Designing a minibinder for tetratricopeptide repeat protein 33

Target, tetratricopeptide repeat protein 33 from Araneoidea: MTAFGWKRKSGENVLKATSLKFSADSEVENVTANDTWLKRYKRRKKDDEESRKIRSEEFKAEGIRLAQLNRFNEAVAAWDNALNLMPRDEKTLEMKAQALLQLNTPFPAVQAAERAVKVSPTWWVAYQTLGRCQLGIGDLKMAKISFSKAIHLNPIERELWEEDLKWTLNLIEEKARLDAVETTQVEKEVKLEAILP

Starting binder: MTDLEEFVALLELTLLMYRLALQKGDERRVRLQEVRLNMSEEYADETKDPELRRQQQARVVRFRAKFAAEKRKAAQ

Backbone model:
């Protein structure tokens, strides 16, 4: 409660212990009031936290519903509202990253997936999603690392091997082949120009 | 890196994935890269700086021709 003192009303003009709107005769009220105040403070803090969790879960569910309808930009907005209330919800971050990939916005998708991994570093799904986001920005080497970490955490998931890692390795090989073809063509053009005065 | 260079790098990535998906007969990924090219075109059309918009739009036209060429190769 309001902490508070008591005072001698009559016959005492000096004391200022002030205001005790609450009278002089209730004395050890201070100690009791402090204990009651602390209990109210802790209860209010827990109730506020629980209210934030409930509202965040409502936004999270709305985002899932919107994503199931392929309304990904609205799903991301709903999940941002959820994350404003509960910023360390790794599942919401991961779903946001996936939706951002569907929207062809891979740089924000990487940021959301990086946050998911930071919050939950032993959750293989977050590393799978991070790898897919890294593919979306062309960071093939980092995608390979992320998928390898996901496989380390869940070695029996065939999709990680057959779809994610294998695809990434094939992309790395194809890019190397194209770079070698381009280098050879440039070398031919340079040799031709060196022969022609 | 300039905004145009990043835009072109993403188009090059999309073409790489398109080519590989065609080679593997992965029709799902082929369609995904076609959608990504369309979304890149929409992004360019919404760019407010007229000079950057024209440059981005010109690159999309070039990449659509490259996509068509890859599709013809895969059909042979």
């Amino acid at each position: 409660m309001t902490a508070f003192g008591w005072k001698r009303k009559s016959g005492e003009n000096v004391l200022k212990a002030t205001s005790l709107k609450f009278s002089a005769d209730s004395e050890v009220e201070n100690v009791t009031a402090n204990d009651t105040w602390l209990k109210r403070y802790k209860r209010r803090k827990k109730d506020d936290e629980e209210s934030r969790k409930i509202r965040s879960e409502e936004f999270k569910a709305e985002g899932i519903r919107l994503a199931q309808l392929n309304r990904f930009n609205e799903a991301v907005a709903a999940w941002d509202n959820a994350l404003n209330l509960m910023p360390r919800d790794e599942k919401t971050l991961e779903m946001k990253a996936q939706a951002l990939l569907q929207l062809n916005t891979p740089f924000p998708a990487v940021q959301a997936a990086e946050r998911a991994v930071k919050v939950s570093p032993t959750w293989w799904v977050a590393y799978q999603t991070l790898g897919r986001c890294q593919l979306g920005i062309g960071d093939l080497k980092m995608a390979k690392i992320s998928f390898s970490k996901a496989i380390h955490l869940n070695p029996i998931e065939r999709e990680l091997w057959e779809e994610d890692l294998k695809w990434t390795l094939n992309l790395i090989e194809e890019k190397a082949r194209l770079d070698a073809v381009e280098t050879t063509q440039v070398e031919k053009e340079v040799k031709l120009e060196a022969i022609l005065p | 890196m300039t905004d145009l260079e990043e835009f072109v790098a993403l188009l090059e990535l999309t073409l790489l994935m398109y080519r590989l998906a065609l080679q593997k007969g992965d029709e799902r990924r082929v369609r995904l890269q076609e959608v990504r090219l369309n979304m890149s075109e929409e992004y360019a059309d919404e760019t407010k700086d007229p000079e950057l918009r024209r440059q981005q739009q010109a690159r999309v036209v070039r990449f659509r021709a490259k996509f068509a060429a890859e599709k013809r190769k895969a059909a042979q």

All structures and binding changes here come from a computer model that judges predicted interfaces, and none is measured.

1. What does L10V do in the binder's first helix? Predicted affinity decreases, so the starting binder remains the template, the best design so far and the base for the next edit. Leucine rests against the target's F107, while the shorter valine meets P106 instead. Losing the aromatic partner may outweigh a new hydrogen bond from binder S40 to target N104.

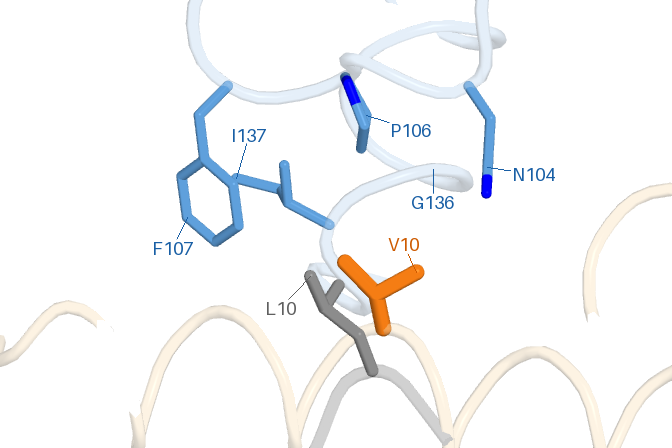
L10V near target N104, P106, F107, G136 and I137, with the old side chain gray, the new one orange and target residues blue. In every panel, a dashed line is a polar contact in that particular model; the discussion ignores those that don't recur across predictions.

2. How does V35Q fare in the second helix? Predicted binding is improved, and this design becomes the template. Neither valine nor the polar glutamine keeps a steady contact with the target, so the contacts do not explain the gain.

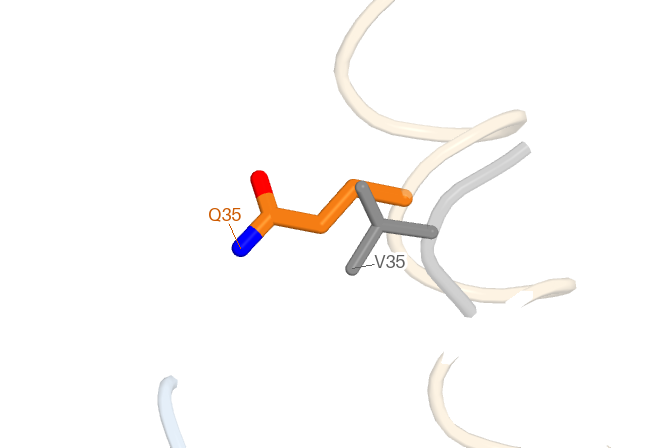
V35Q, with no target residue close enough to be drawn.

3. What happens when M17T and M39H come together? Predicted affinity is far lower, and neither edit is kept. Binder M17 lies against the target's hydrophobic L135, W167 and L171, whereas threonine only grazes the last two. In the second helix, histidine keeps target N104 but loses L103. Both edits give up nonpolar contact, so either could be responsible.

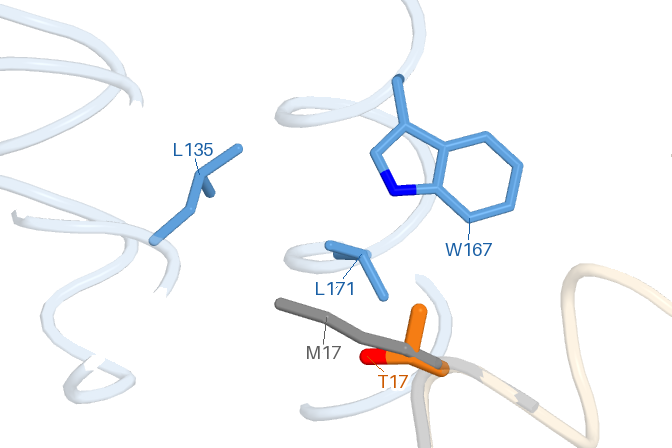
M17T beside target L135, W167 and L171.

4. And M17E on its own? This design is expected to be a weaker binder, so the template stands. Glutamate hydrogen-bonds to target W167 and still meets L171, but loses L135. Elsewhere, binder L10 replaces E6 against target F107. The hydrogen bond probably cannot repay the cost of placing a charge in a hydrophobic patch.

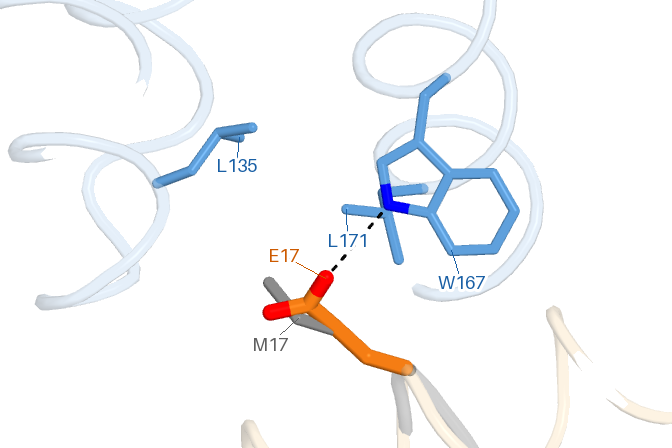
M17E beside target L135, W167 and L171.

5. What follows from pairing L20A with R29S? Predicted binding is greatly reduced, and the pair is dropped. In the template, L20 on the first helix touches target W167, N170 and L171. Binder R29, on the second, leans on target W167 and holds E163 through a salt bridge and a hydrogen bond to its backbone. The variant cannot be placed reliably on the target, plausibly because such short side chains cannot make these contacts.

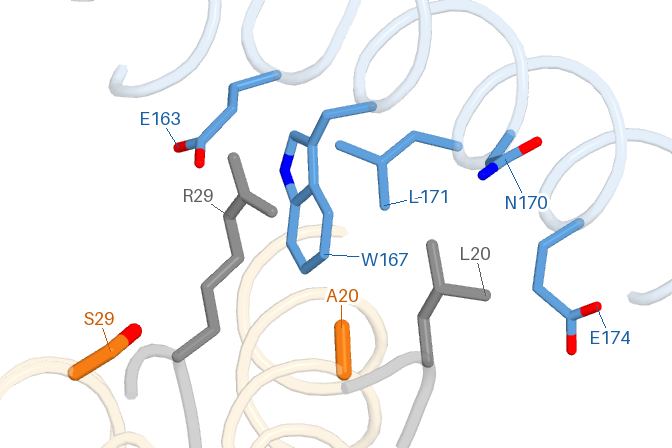
L20A and R29S with target E163, W167, N170, L171 and E174.

6. Does Q23N, in the first helix, change anything? Predicted binding is essentially unchanged, and the template keeps Q23. The shorter asparagine loses a hydrogen bond to target E174, and binder L16 slips off target K175. Neither contact seems to count for much here, perhaps because water can stand in for a surface hydrogen bond.

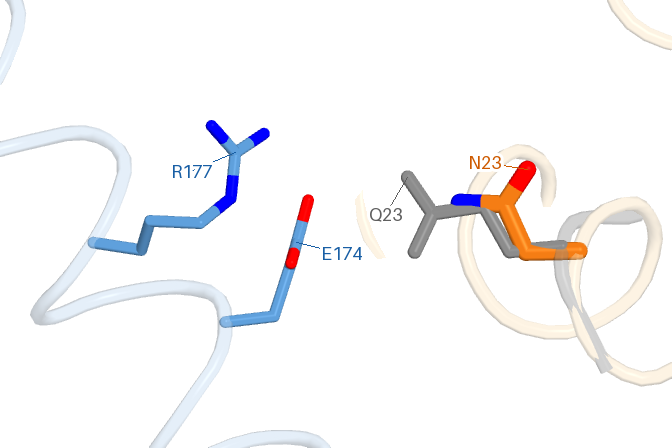
Q23N near target E174 and R177.

7. Where do E6D and M39G take the design? Predicted affinity is lower, so both are set aside. On the first helix, aspartate loses the contact that E6 makes with target F107. Glycine, having no side chain, barely reaches target N104, where M39 covers both L103 and N104. Either loss could matter, as could glycine's tendency to loosen a helix.

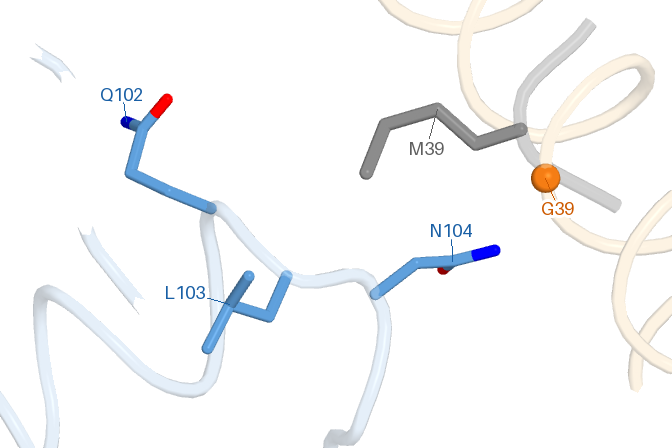
M39G beside target Q102, L103 and N104.

8. What about L13V with L16K, both in the first helix? The pair is predicted to be very harmful and is not carried forward. In the template, L13 sits against target G136, I137 and G138, and L16 against target L171, E174 and K175. The variant has no dependable modelled position. One possible cause is that lysine brings a positive charge beside the target's nonpolar L171 and positive K175.

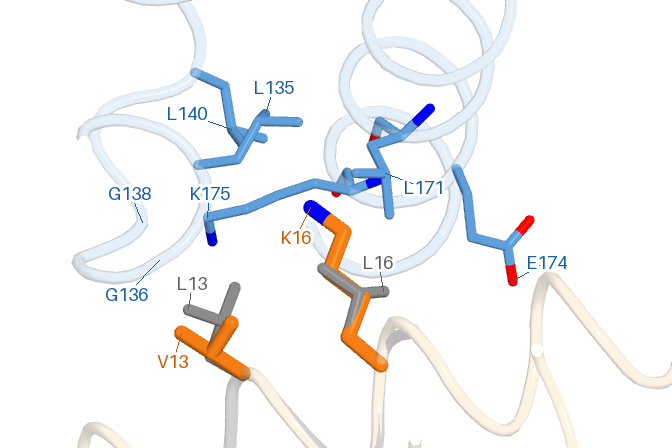
L13V and L16K laid onto the template's pose, with target L135, G136, G138, L140, L171, E174 and K175.

9. How does the design respond to L20V? Predicted affinity increases, making this the new template. Valine keeps target W167, N170 and L171 and adds E174. Its binder neighbours gain too: R19 now meets target E174, A21 meets W167, and K24 meets N170. A slightly smaller hydrophobic side chain may let this stretch of helix settle closer to the target.

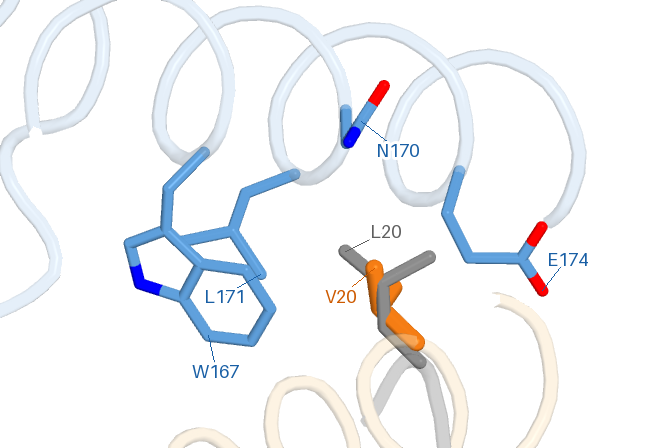
L20V among target W167, N170, L171 and E174.

10. Next door, what does A21S do? The edit is predicted to be harmless but no real help, so alanine stays. Serine only brushes target W167, which alanine rests against, while binder R36 gains a hydrogen bond to target N104. These shifts may be minor or may cancel.

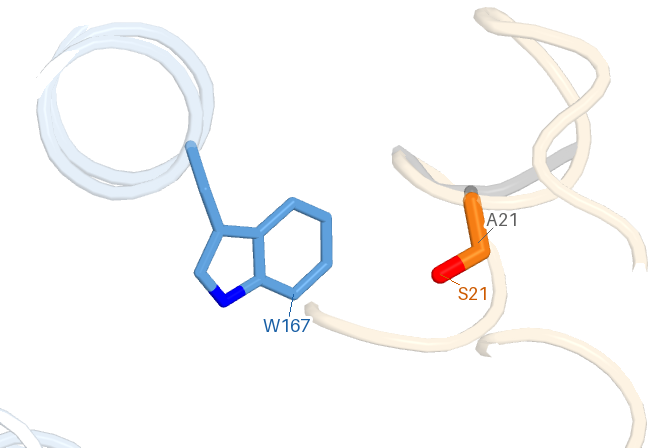
A21S beside target W167.

11. What if A21G is combined with R28K? Predicted affinity is about the same, and the template is retained. Glycine has little contact with target W167, and lysine in the second helix lacks the salt bridge that R28 forms with target E163. Both interactions appear dispensable, a reminder that a modelled contact need not contribute much.

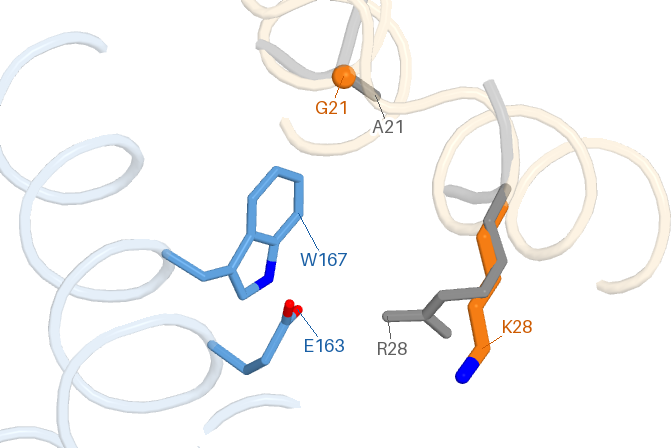
A21G and R28K with target E163 and W167.

12. How does an aromatic ring do in L16F? Predicted binding is roughly unchanged, and leucine stays. Phenylalanine keeps target L171, E174 and K175 and reaches L178, while binder R36 gains a hydrogen bond to target N104. However, binder L13 loses target G136, and binder R19 no longer lies against target E174. The site seems to accept the bulk by trading contacts.

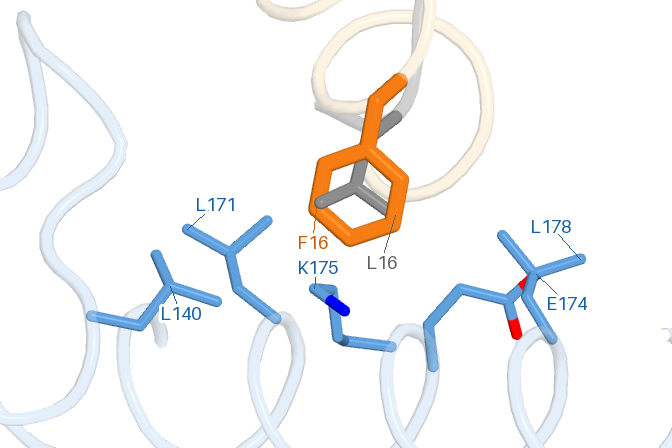
L16F among target L140, L171, E174, K175 and L178.

13. Does removing a charge with E6N matter? Predicted affinity holds about level, so the template keeps E6. In this template glutamate has no lasting contact with the target, and asparagine makes none either, which fits the lack of effect.

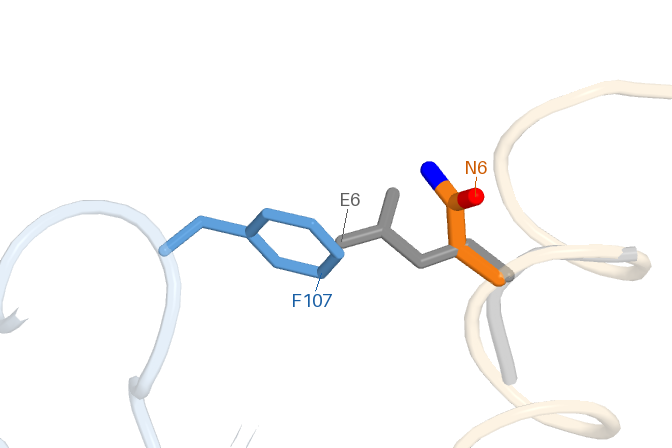
E6N near target F107.

14. What comes of R19M together with V20I? The design is expected to be a much weaker binder and is discarded. Binder R19 lies along target E174 and L178 and forms a salt bridge with E174, which the uncharged methionine hardly reaches. Isoleucine keeps valine's partners, yet binder L16, A21 and K24 lose target K175, W167 and N170, respectively. The missing salt bridge, extra bulk at position 20, or both may ease the helix away.

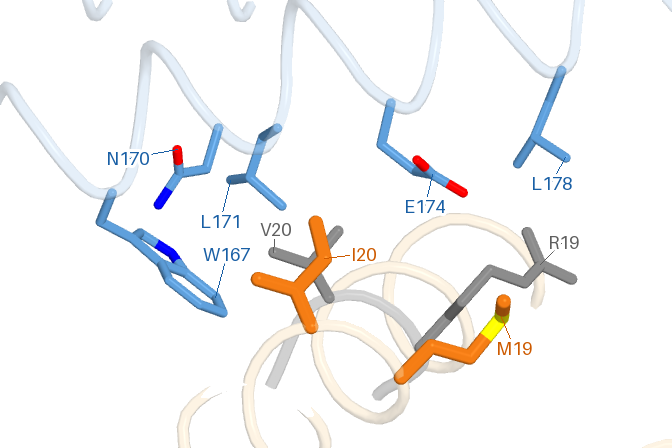
R19M and V20I with target W167, N170, L171, E174 and L178.

15. What is the effect of K24T, late in the first helix? Predicted binding is much the same, and lysine is kept. Threonine only skims target N170, where lysine lies against it, suggesting that this contact adds little.

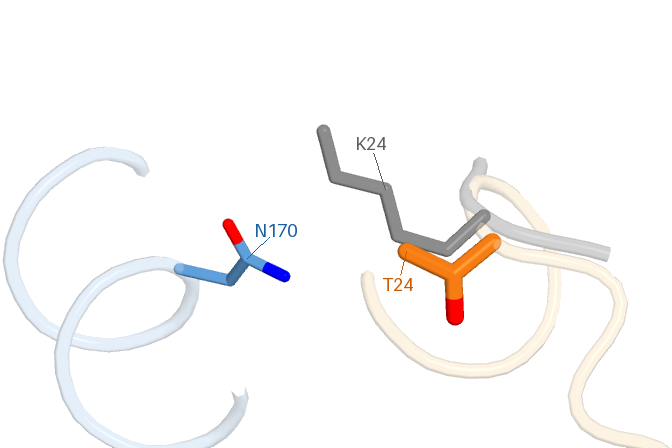
K24T beside target N170.

16. How do M17D and R29K fare as a pair? Predicted affinity decreases sharply, leaving the template in place. The model finds no trustworthy arrangement for the complex, so the new contacts are unknown. Aspartate would put a charge against target L135, W167 and L171, as glutamate does in design 4. Lysine stays positive but may not reproduce arginine's hold on target E163 and W167.

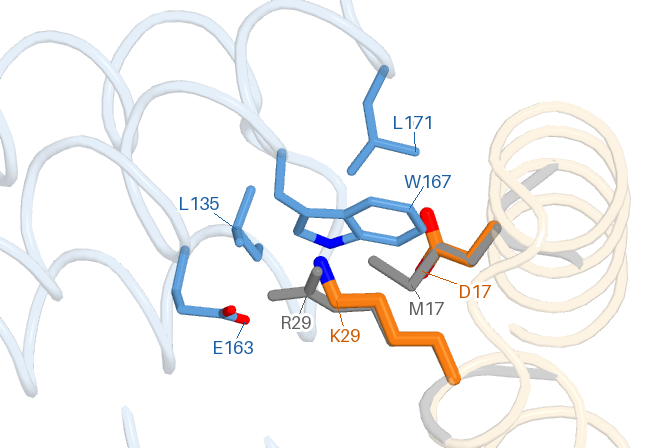
M17D and R29K laid onto the template's pose, with target L135, E163, W167 and L171.

17. What happens with L13A and Y43Q? Predicted affinity is higher, and this design becomes the template. Alanine only grazes target L135 through G138, where leucine presses on G136, I137 and G138. In the second helix, Y43 has no stable partner, but glutamine hydrogen-bonds to target N104 and to the backbone of L103 and N104. Binder M1 and L10 gain target F107 and P106, and binder Q23 bonds to target E174, though binder A21 leaves target W167. The new hydrogen bonds, a better fit around alanine, or both may explain the gain, since neither edit is tested alone.

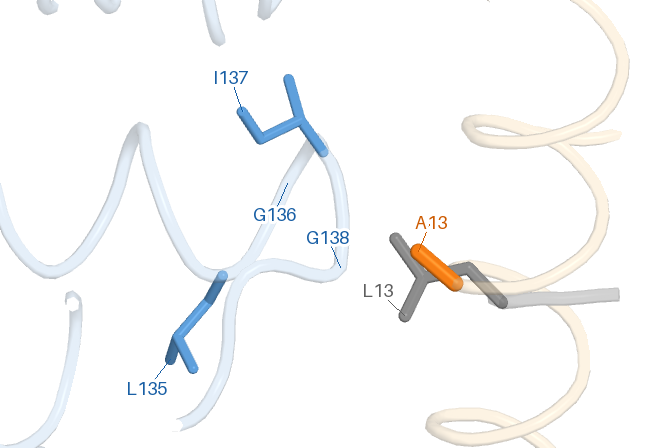
L13A beside target L135, G136, I137 and G138.

Design 17 is the best overall. It carries L13A, L20V, V35Q and Y43Q, its interface is modelled with confidence, and its predicted binding is far better than the starting binder's.

Final binder: MTDLEEFVALLEATLLMYRVALQKGDERRVRLQEQRLNMSEEQADETKDPELRRQQQARVVRFRAKFAAEKRKAAQ

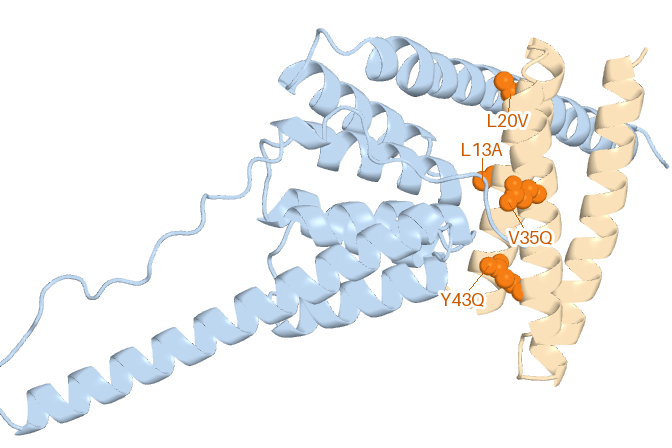
The whole final complex, with the target pale blue, the binder pale orange and side chains that differ from the start as orange spheres.

For this target, the predictions favor a hydrophobic face on the binder's first helix, set against target W167 and L171. That means methionine at binder position 17, compact valine in preference to leucine at 20, and leucine or phenylalanine at 16. Around this core, the favored design has R19 and R29 forming salt bridges with target E174 and E163. It also has M39 and a hydrogen-bonding Q43 at target L103 and N104, along with a small alanine at binder position 13, although the evidence for these five positions comes only from paired edits.

Leucine is favored over valine at binder position 10, and glutamine over valine at 35, while positions 6, 21, 23, 24 and 28 tolerate some change. The predictions argue against an acidic residue at 17 and, less directly, against lysine at 16, glycine or histidine at 39, and giving up the arginines at 19 and 29.